Researcher: How does a nanobody grip a site where charged side chains surround a few small hydrophobic patches? The target is a bacterial ABM domain-containing protein.

Target sequence: MSVHVLIERRFKGSPYPEHLQAIANFRIRAMEQGGYIRGETFVSREDPREVLVLSVWSSAEQWEKWLACEERRKLEEEMAAYLDGDSRIRVLRMAADYVSEAYSAGAGGE

Starting nanobody: QVQLQESGGGLVQAGGSLRLSCAASGNISSISWMGWYRQAPGKEREFVAAIYSGGITSYADSVKGRFTISRDNAKNTVYLQMNSLKPEDTAVYYCASGFAKYWGQGTQVTVSS

Here is the predicted structure of the unmutated complex.
Amino acid sequence: MSVHVLIERRFKGSPYPEHLQAIANFRIRAMEQGGYIRGETFVSREDPREVLVLSVWSSAEQWEKWLACEERRKLEEEMAAYLDGDSRIRVLRMAADYVSEAYSAGAGGE
Amino acid sequence: QVQLQESGGGLVQAGGSLRLSCAASGNISSISWMGWYRQAPGKEREFVAAIYSGGITSYADSVKGRFTISRDNAKNTVYLQMNSLKPEDTAVYYCASGFAKYWGQGTQVTVSS
Repeated sequence: MSVHVLIERRFKGSPYPEHLQAIANFRIRAMEQGGYIRGETFVSREDPREVLVLSVWSSAEQWEKWLACEERRKLEEEMAAYLDGDSRIRVLRMAADYVSEAYSAGAGGE
Repeated sequence: QVQLQESGGGLVQAGGSLRLSCAASGNISSISWMGWYRQAPGKEREFVAAIYSGGITSYADSVKGRFTISRDNAKNTVYLQMNSLKPEDTAVYYCASGFAKYWGQGTQVTVSS
């Protein structure tokens, strides 16, 4: 099942175009790993230091493989100098997929 | 804002085991990623293992299957269980947080042949 991955980053100050380009470089490398479907980057209207990335992956396993990749780790290390605190990551599944699996599990033997 | 304290280093025979600990203090609410690096004499510091607050782990290829990183969120402590140790694992091991933004002082691990 596909997963949606939300990554929250808080910058020390409002990000310059090169910081947003560094996030785009993450996406380019992720697209080379397999399992990447799409992604978008958002900047909070209320606080431009807050940047969110939402990406969609074909499976949790494919996303976890990318998360563990040395290239990703090095990119995150470079980004850390500009951040106020660590990146936060949430791995999400679509509610429809959850409901579908729950019905399938309940249909088996009752 | 984050202080890291390593412990558990020492001398061990090849094939043996050792467990390192790293306790985090200070502004720990900002911590999601914690990891271990090591540096052997005359070599560059290299990544060993990392763990995220959600429990996802990653390992350098040279330690996969032998080392296990784990985390006790209640104690704000990360552990590195090192099994099947080799002389090549001899190094100063550093705890890191903030994707290598903050560093501990290091603990020596020596693996005798």

Modeller: It has to cover those patches while leaving polar groups with partners or access to water. Every structure and outcome here is computed, not measured. Numbering runs sequentially along each chain, with no antibody scheme.

Researcher: Binder Ser32, in CDR1, rests against target Asp86 and Arg88, its backbone hydrogen-bonding to Asp86. Ser58, in CDR2, meets target Ala68. Is a candidate with Ser32Val and Ser58Gly worth pursuing?

Modeller: No, it is predicted to bind far worse. No reliable pose emerges, and either swap could be responsible.

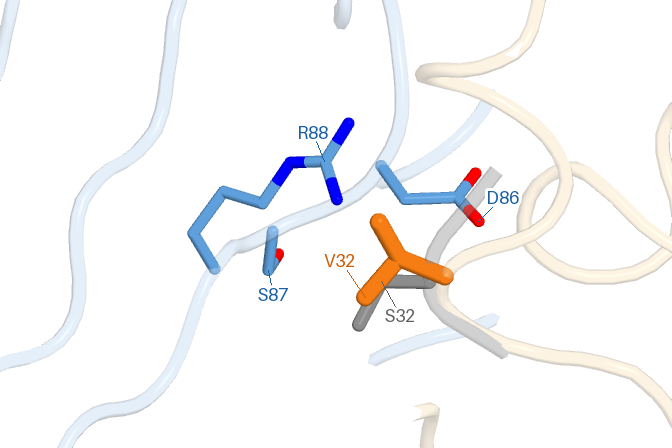
Ser32Val on the earlier pose near target Asp86, Ser87 and Arg88, with the old side chain gray, the new one orange and the target blue. Each close-up shows one of several predicted models, with close polar atoms joined by dashes; the text goes by what most predictions agree on, which may be fewer bonds.

Researcher: Binder Ile56 grazes target Leu67, and Lys101, in CDR3, sits near the like-charged target Lys12. Do Ile56Trp and Lys101Tyr make binding less effective?

Modeller: Yes, much less, by prediction. The placement becomes uncertain. Removing a possible repulsion is evidently not enough to offset whatever these bulky rings cost.

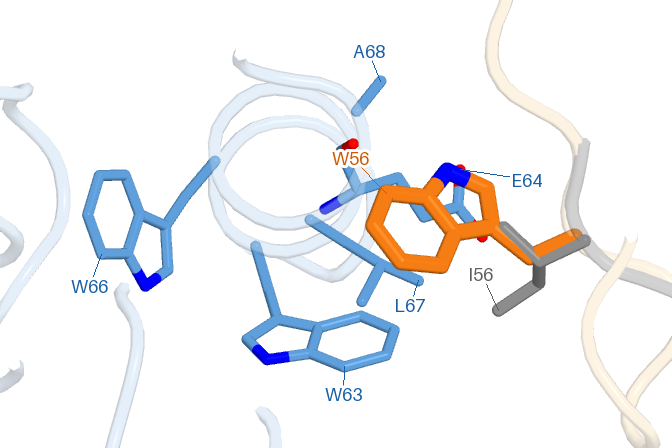
Ile56Trp on the earlier pose near target Glu64, Leu67 and Ala68.

Researcher: The backbone of binder Ser29 bonds to target Arg88, and Tyr52 lies against target Leu67 and Ile89. Tell me what Ser29Pro with Tyr52Arg does to affinity.

Modeller: It sharply lowers predicted affinity, leaving no dependable pose. Proline constrains the loop and arginine brings charge to a hydrophobic patch, so either could hurt.

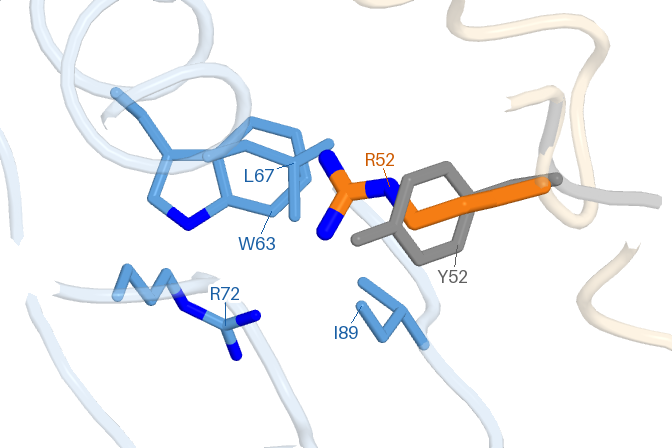
Tyr52Arg on the earlier pose near target Leu67, Arg72 and Ile89.

Researcher: Binder Ser32 adjoins Asp86 and Arg88, while Ser53 has no steady partner. How would binding shift with Ser32Asn and Ser53Val?

Modeller: It is predicted to strengthen, making this the best design so far. Asn32 keeps the Asp86 bond and adds one to the target's Ser87 backbone, while Val53 makes no steady contact. Binder Tyr52 and Ser58 gain bonds to the backbone of Leu67 and Ala68, and Ile56 reaches target Glu64. Ser29 and Ser30 lose their bonds, and Tyr52 leaves Ile89. The longer amide may help, though neither swap is isolated.

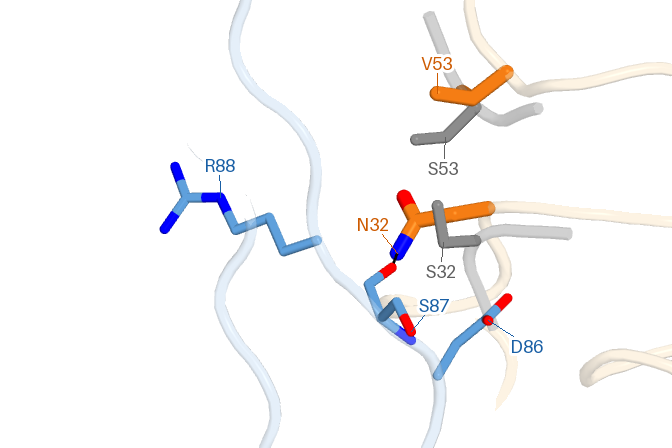
Ser32Asn and Ser53Val, with target Asp86, Ser87 and Arg88.

Researcher: Binder Thr57 brushes target Ala68, and Gly98 skims Ala80 and Asp86. Characterise the effect of Thr57Asn with Gly98Tyr.

Modeller: Strongly unfavourable in the prediction, with no trustworthy pose. A ring may not fit where glycine sat, but Asn57 could contribute too.

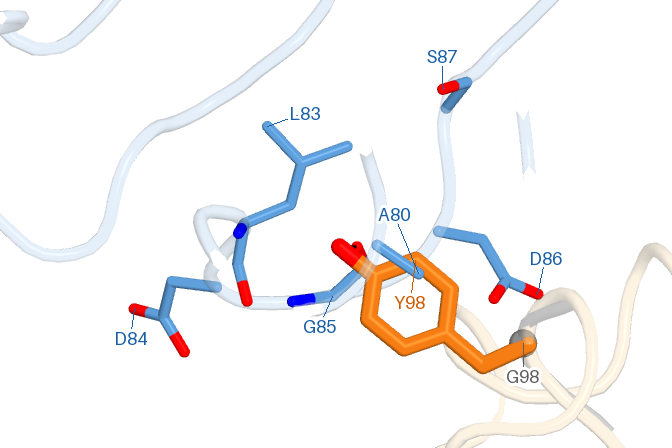
Gly98Tyr near target Ala80, Leu83, Gly85 and Asp86.

Researcher: Binder Tyr52 contacts Leu67 and bonds to its backbone. Phe99 lies across target Glu76 and Glu77. Is Tyr52Gln with Phe99Trp worth pursuing?

Modeller: No, predicted binding is far worse and the pose unresolved. Glutamine gives up an aromatic face, and tryptophan may be too broad.

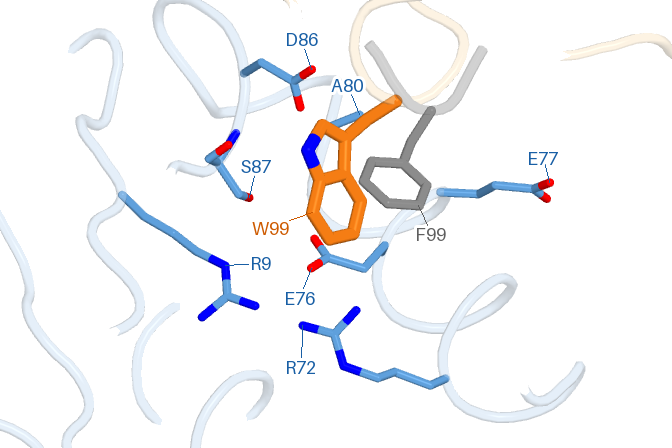
Phe99Trp on the earlier pose near target Arg72, Glu76 and Glu77.

Researcher: Like Tyr52 at Leu67, binder Ser58 touches Ala68 and bonds to its backbone. Do Tyr52Ile and Ser58Asn make the binder less effective?

Modeller: Yes, far less in the model, which cannot place it securely. Every replacement of Tyr52 has fared badly, suggesting its ring matters, but each came with another swap.

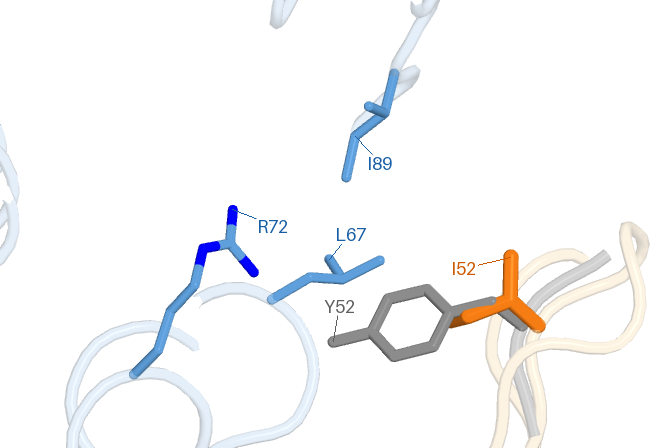
Tyr52Ile on the earlier pose near target Leu67, Arg72 and Ile89.

Researcher: Binder Phe99 covers Glu76 and Glu77. What does Phe99Val alone do to affinity?

Modeller: It lowers predicted affinity greatly, and no convincing pose remains. Glutamate has a nonpolar stem beneath its charge, and valine is probably too short to cover those stems as the ring does.

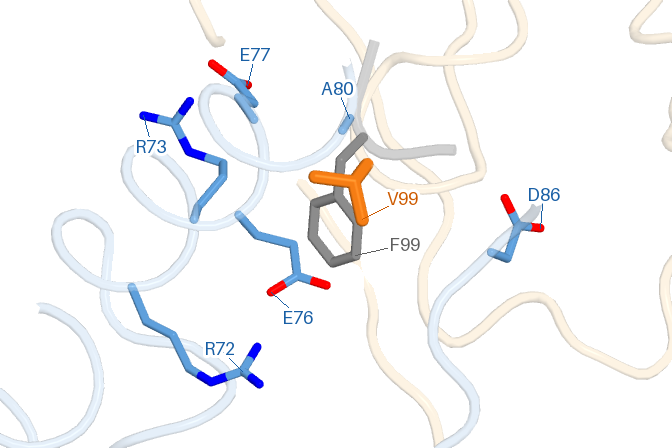
Phe99Val near target Arg73, Glu76 and Glu77.

Researcher: Binder Ile56 now nestles against Glu64 and Leu67. How would binding shift with Ile56Asp?

Modeller: It is expected to weaken severely, with no settled pose. Aspartate likely sacrifices hydrophobic contact with Leu67 while putting negative charge beside Glu64.

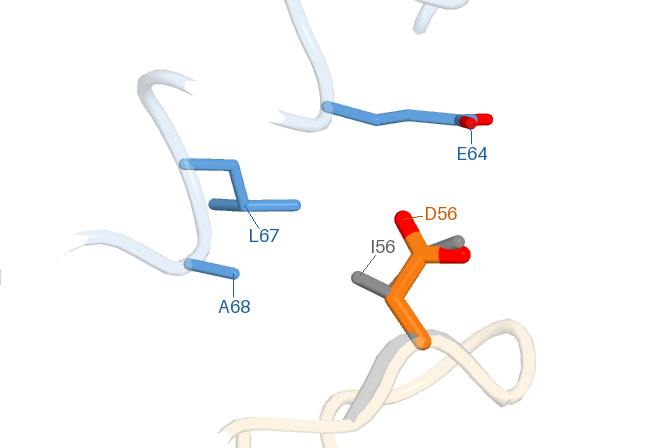
Ile56Asp on the earlier pose near target Glu64, Leu67 and Ala68.

Researcher: Binder Ser30 only grazes Asp86, and Phe99 still lies on the two glutamates. Characterise Ser30Asn with Phe99Tyr.

Modeller: Favourable: predicted binding improves, and this becomes the best design so far. Tyr99 keeps both glutamate contacts, adds target Arg73 and hydrogen-bonds to Arg72. Asn30 just brushes Asp86 and Arg88. Tyr52 now meets Ala68 and Val53 meets Ile89, although Tyr52 and Ser58 lose their backbone bonds. Adding a hydroxyl while keeping the ring plausibly helps, but the gain belongs to the pair.

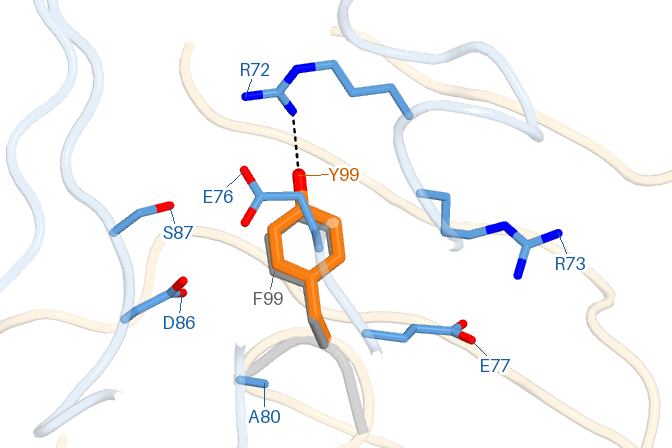
Phe99Tyr near target Arg72, Arg73, Glu76 and Glu77.

Researcher: Binder Tyr99 has those contacts, and Lys101, still near Lys12, bonds to the backbone of target Leu83. Is Tyr99Arg with Lys101Met worth pursuing?

Modeller: No, it is modelled as binding far worse, without a credible pose. Arginine could pair with the glutamates, but it loses the ring and may repel Arg72 and Arg73. Methionine also lacks lysine's hydrogen-bonding tip.

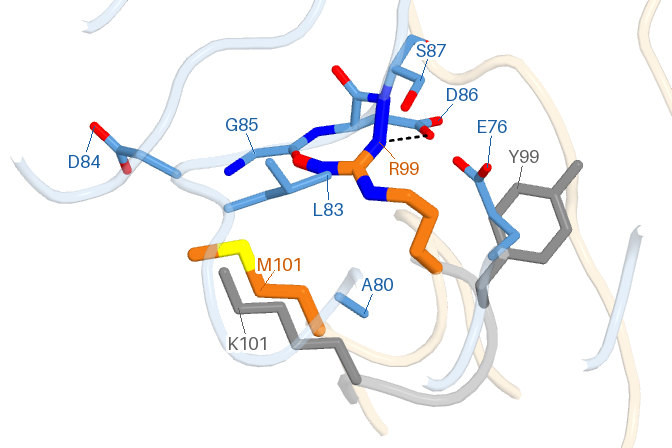
Tyr99Arg and Lys101Met, with target Glu76, Ala80, Leu83 and Asp86.

Researcher: Binder Trp33 bonds to Asp86 through its backbone. Does Trp33Met make binding less effective?

Modeller: No, it is predicted to be more effective, and we carry it forward. Met33 keeps that bond. Asn32 switches from Ser87's backbone to its side chain and contacts Ile89, while binder Ala100 meets Glu77. A slimmer, flexible side chain may let its neighbours settle closer.

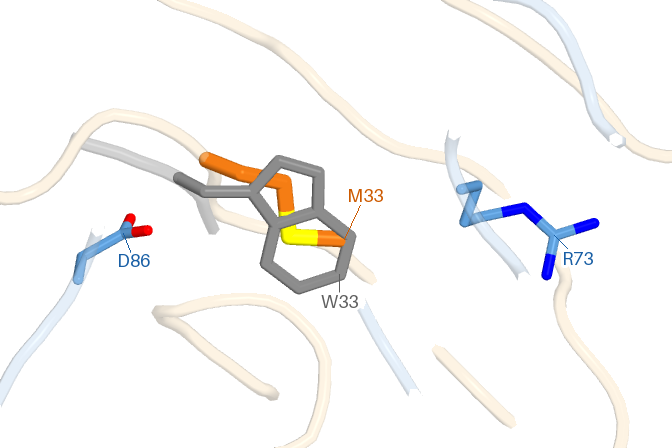
Trp33Met near target Arg73 and Asp86.

Researcher: Binder Gly98 skims Ala80 and Asp86, and Ala100 touches Glu77. Tell me what Gly98Tyr with Ala100Gln does to affinity.

Modeller: It lowers predicted affinity substantially. Tyr98 contacts target Leu83, Gly85 and Asp86 and bonds to Gly85's backbone, while Gln100 bonds to Glu77. Asn32 and Ser58 regain bonds to the target backbone. However, Met33 loses its Asp86 bond, binder Tyr37 loses its packing against Glu77, and binder Tyr102 leaves Gly85. The added bulk seems to displace contacts worth more than those it creates.

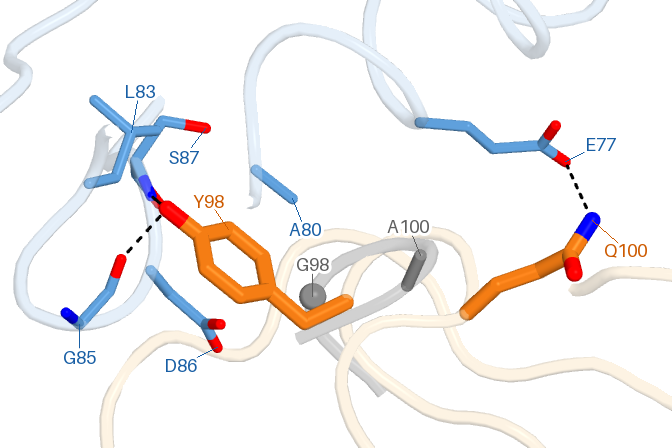
Gly98Tyr and Ala100Gln, with target Glu77, Leu83, Gly85 and Asp86.

Researcher: Binder Tyr102 rests on Gly85. How would binding shift with Tyr102Phe?

Modeller: It would probably not shift, by prediction, so the best design so far keeps tyrosine. Phe102 makes the same contact, suggesting the hydroxyl adds little.

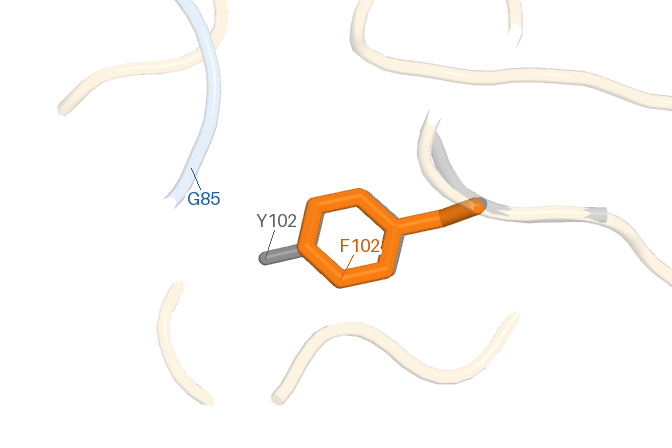
Tyr102Phe beside target Gly85.

Researcher: Binder Asn30 lightly touches Asp86, Ser87 and Arg88. Lys101, near Lys12, contacts Ala80 and bonds to Leu83's backbone. Characterise Asn30Asp with Lys101Tyr.

Modeller: Very unfavourable for computed binding, and the pose is uncertain. Asp30 may repel Asp86, or Lys101's contacts may outweigh its awkward charge.

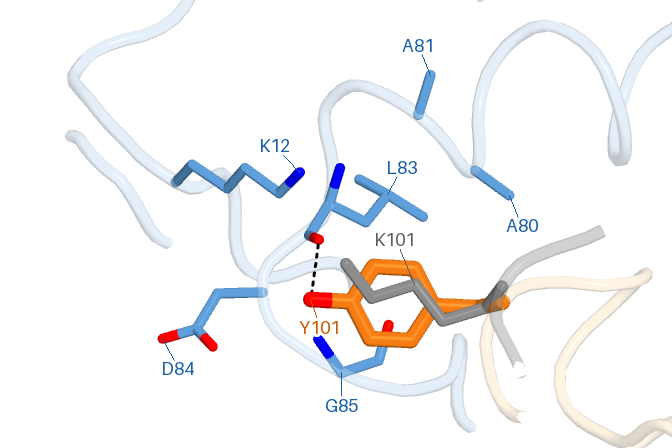
Lys101Tyr near target Lys12, Ala80 and Leu83.

Researcher: Binder Ile31 grazes Asp86. Asn32 bonds to Asp86 and Ser87 and touches Ile89. Is Ile31Tyr with Asn32Arg worth pursuing?

Modeller: No, predicted binding is worse. Tyr31 finds no steady partner, Arg32 merely leans on Asp86, and positions 32 and 33 both lose their backbone bonds to it. An opposite charge apparently cannot make up for the lost loop geometry.

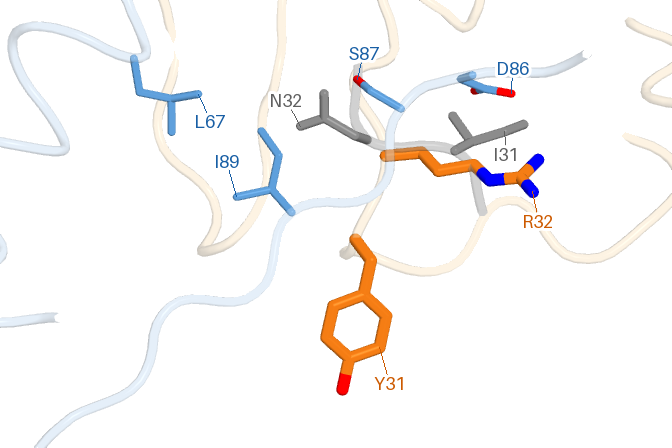
Asn32Arg and Ile31Tyr, with target Asp86, Ser87 and Ile89.

Researcher: Which design comes out best, and what does this target want?

Modeller: The one carrying Ser30Asn, Ser32Asn, Trp33Met, Ser53Val and Phe99Tyr. Its modelled interface is confident, and its predicted binding far better than at the start.

Final sequence: QVQLQESGGGLVQAGGSLRLSCAASGNISNINMMGWYRQAPGKEREFVAAIYVGGITSYADSVKGRFTISRDNAKNTVYLQMNSLKPEDTAVYYCASGYAKYWGQGTQVTVSS

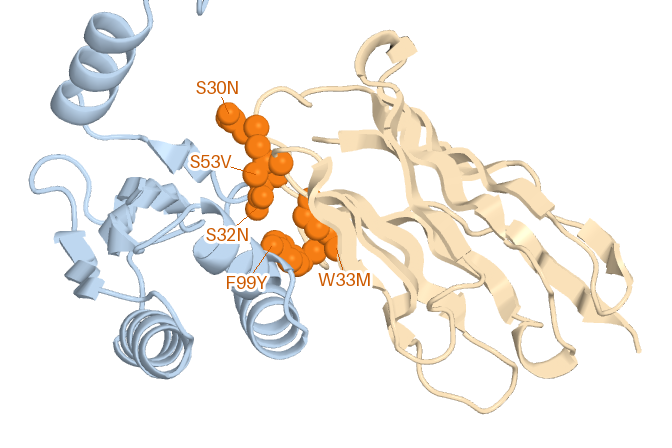
The final complex, with the target pale blue, the binder pale orange and the changed side chains as orange spheres.

The predictions favour binder backbone at 32 and 33 bonding to target Asp86, with a compact amide at 32 and methionine over tryptophan at 33. They favour a ring at 99 across Glu76 and Glu77, with tyrosine also reaching Arg72, and a hydrophobic side chain at 56 near Glu64 and Leu67. Binder Tyr52 and Ser58 cover the Leu67 and Ala68 patch, while framework Tyr37 and Phe47 meet Glu77 and Arg73. Either ring serves at 102.

They disfavour aspartate at 56 and valine at 99. On the weaker evidence of paired swaps, they also argue against enlarging Gly98 or Ala100, replacing Tyr52 or Lys101, and adding arginine merely because a target acid is nearby.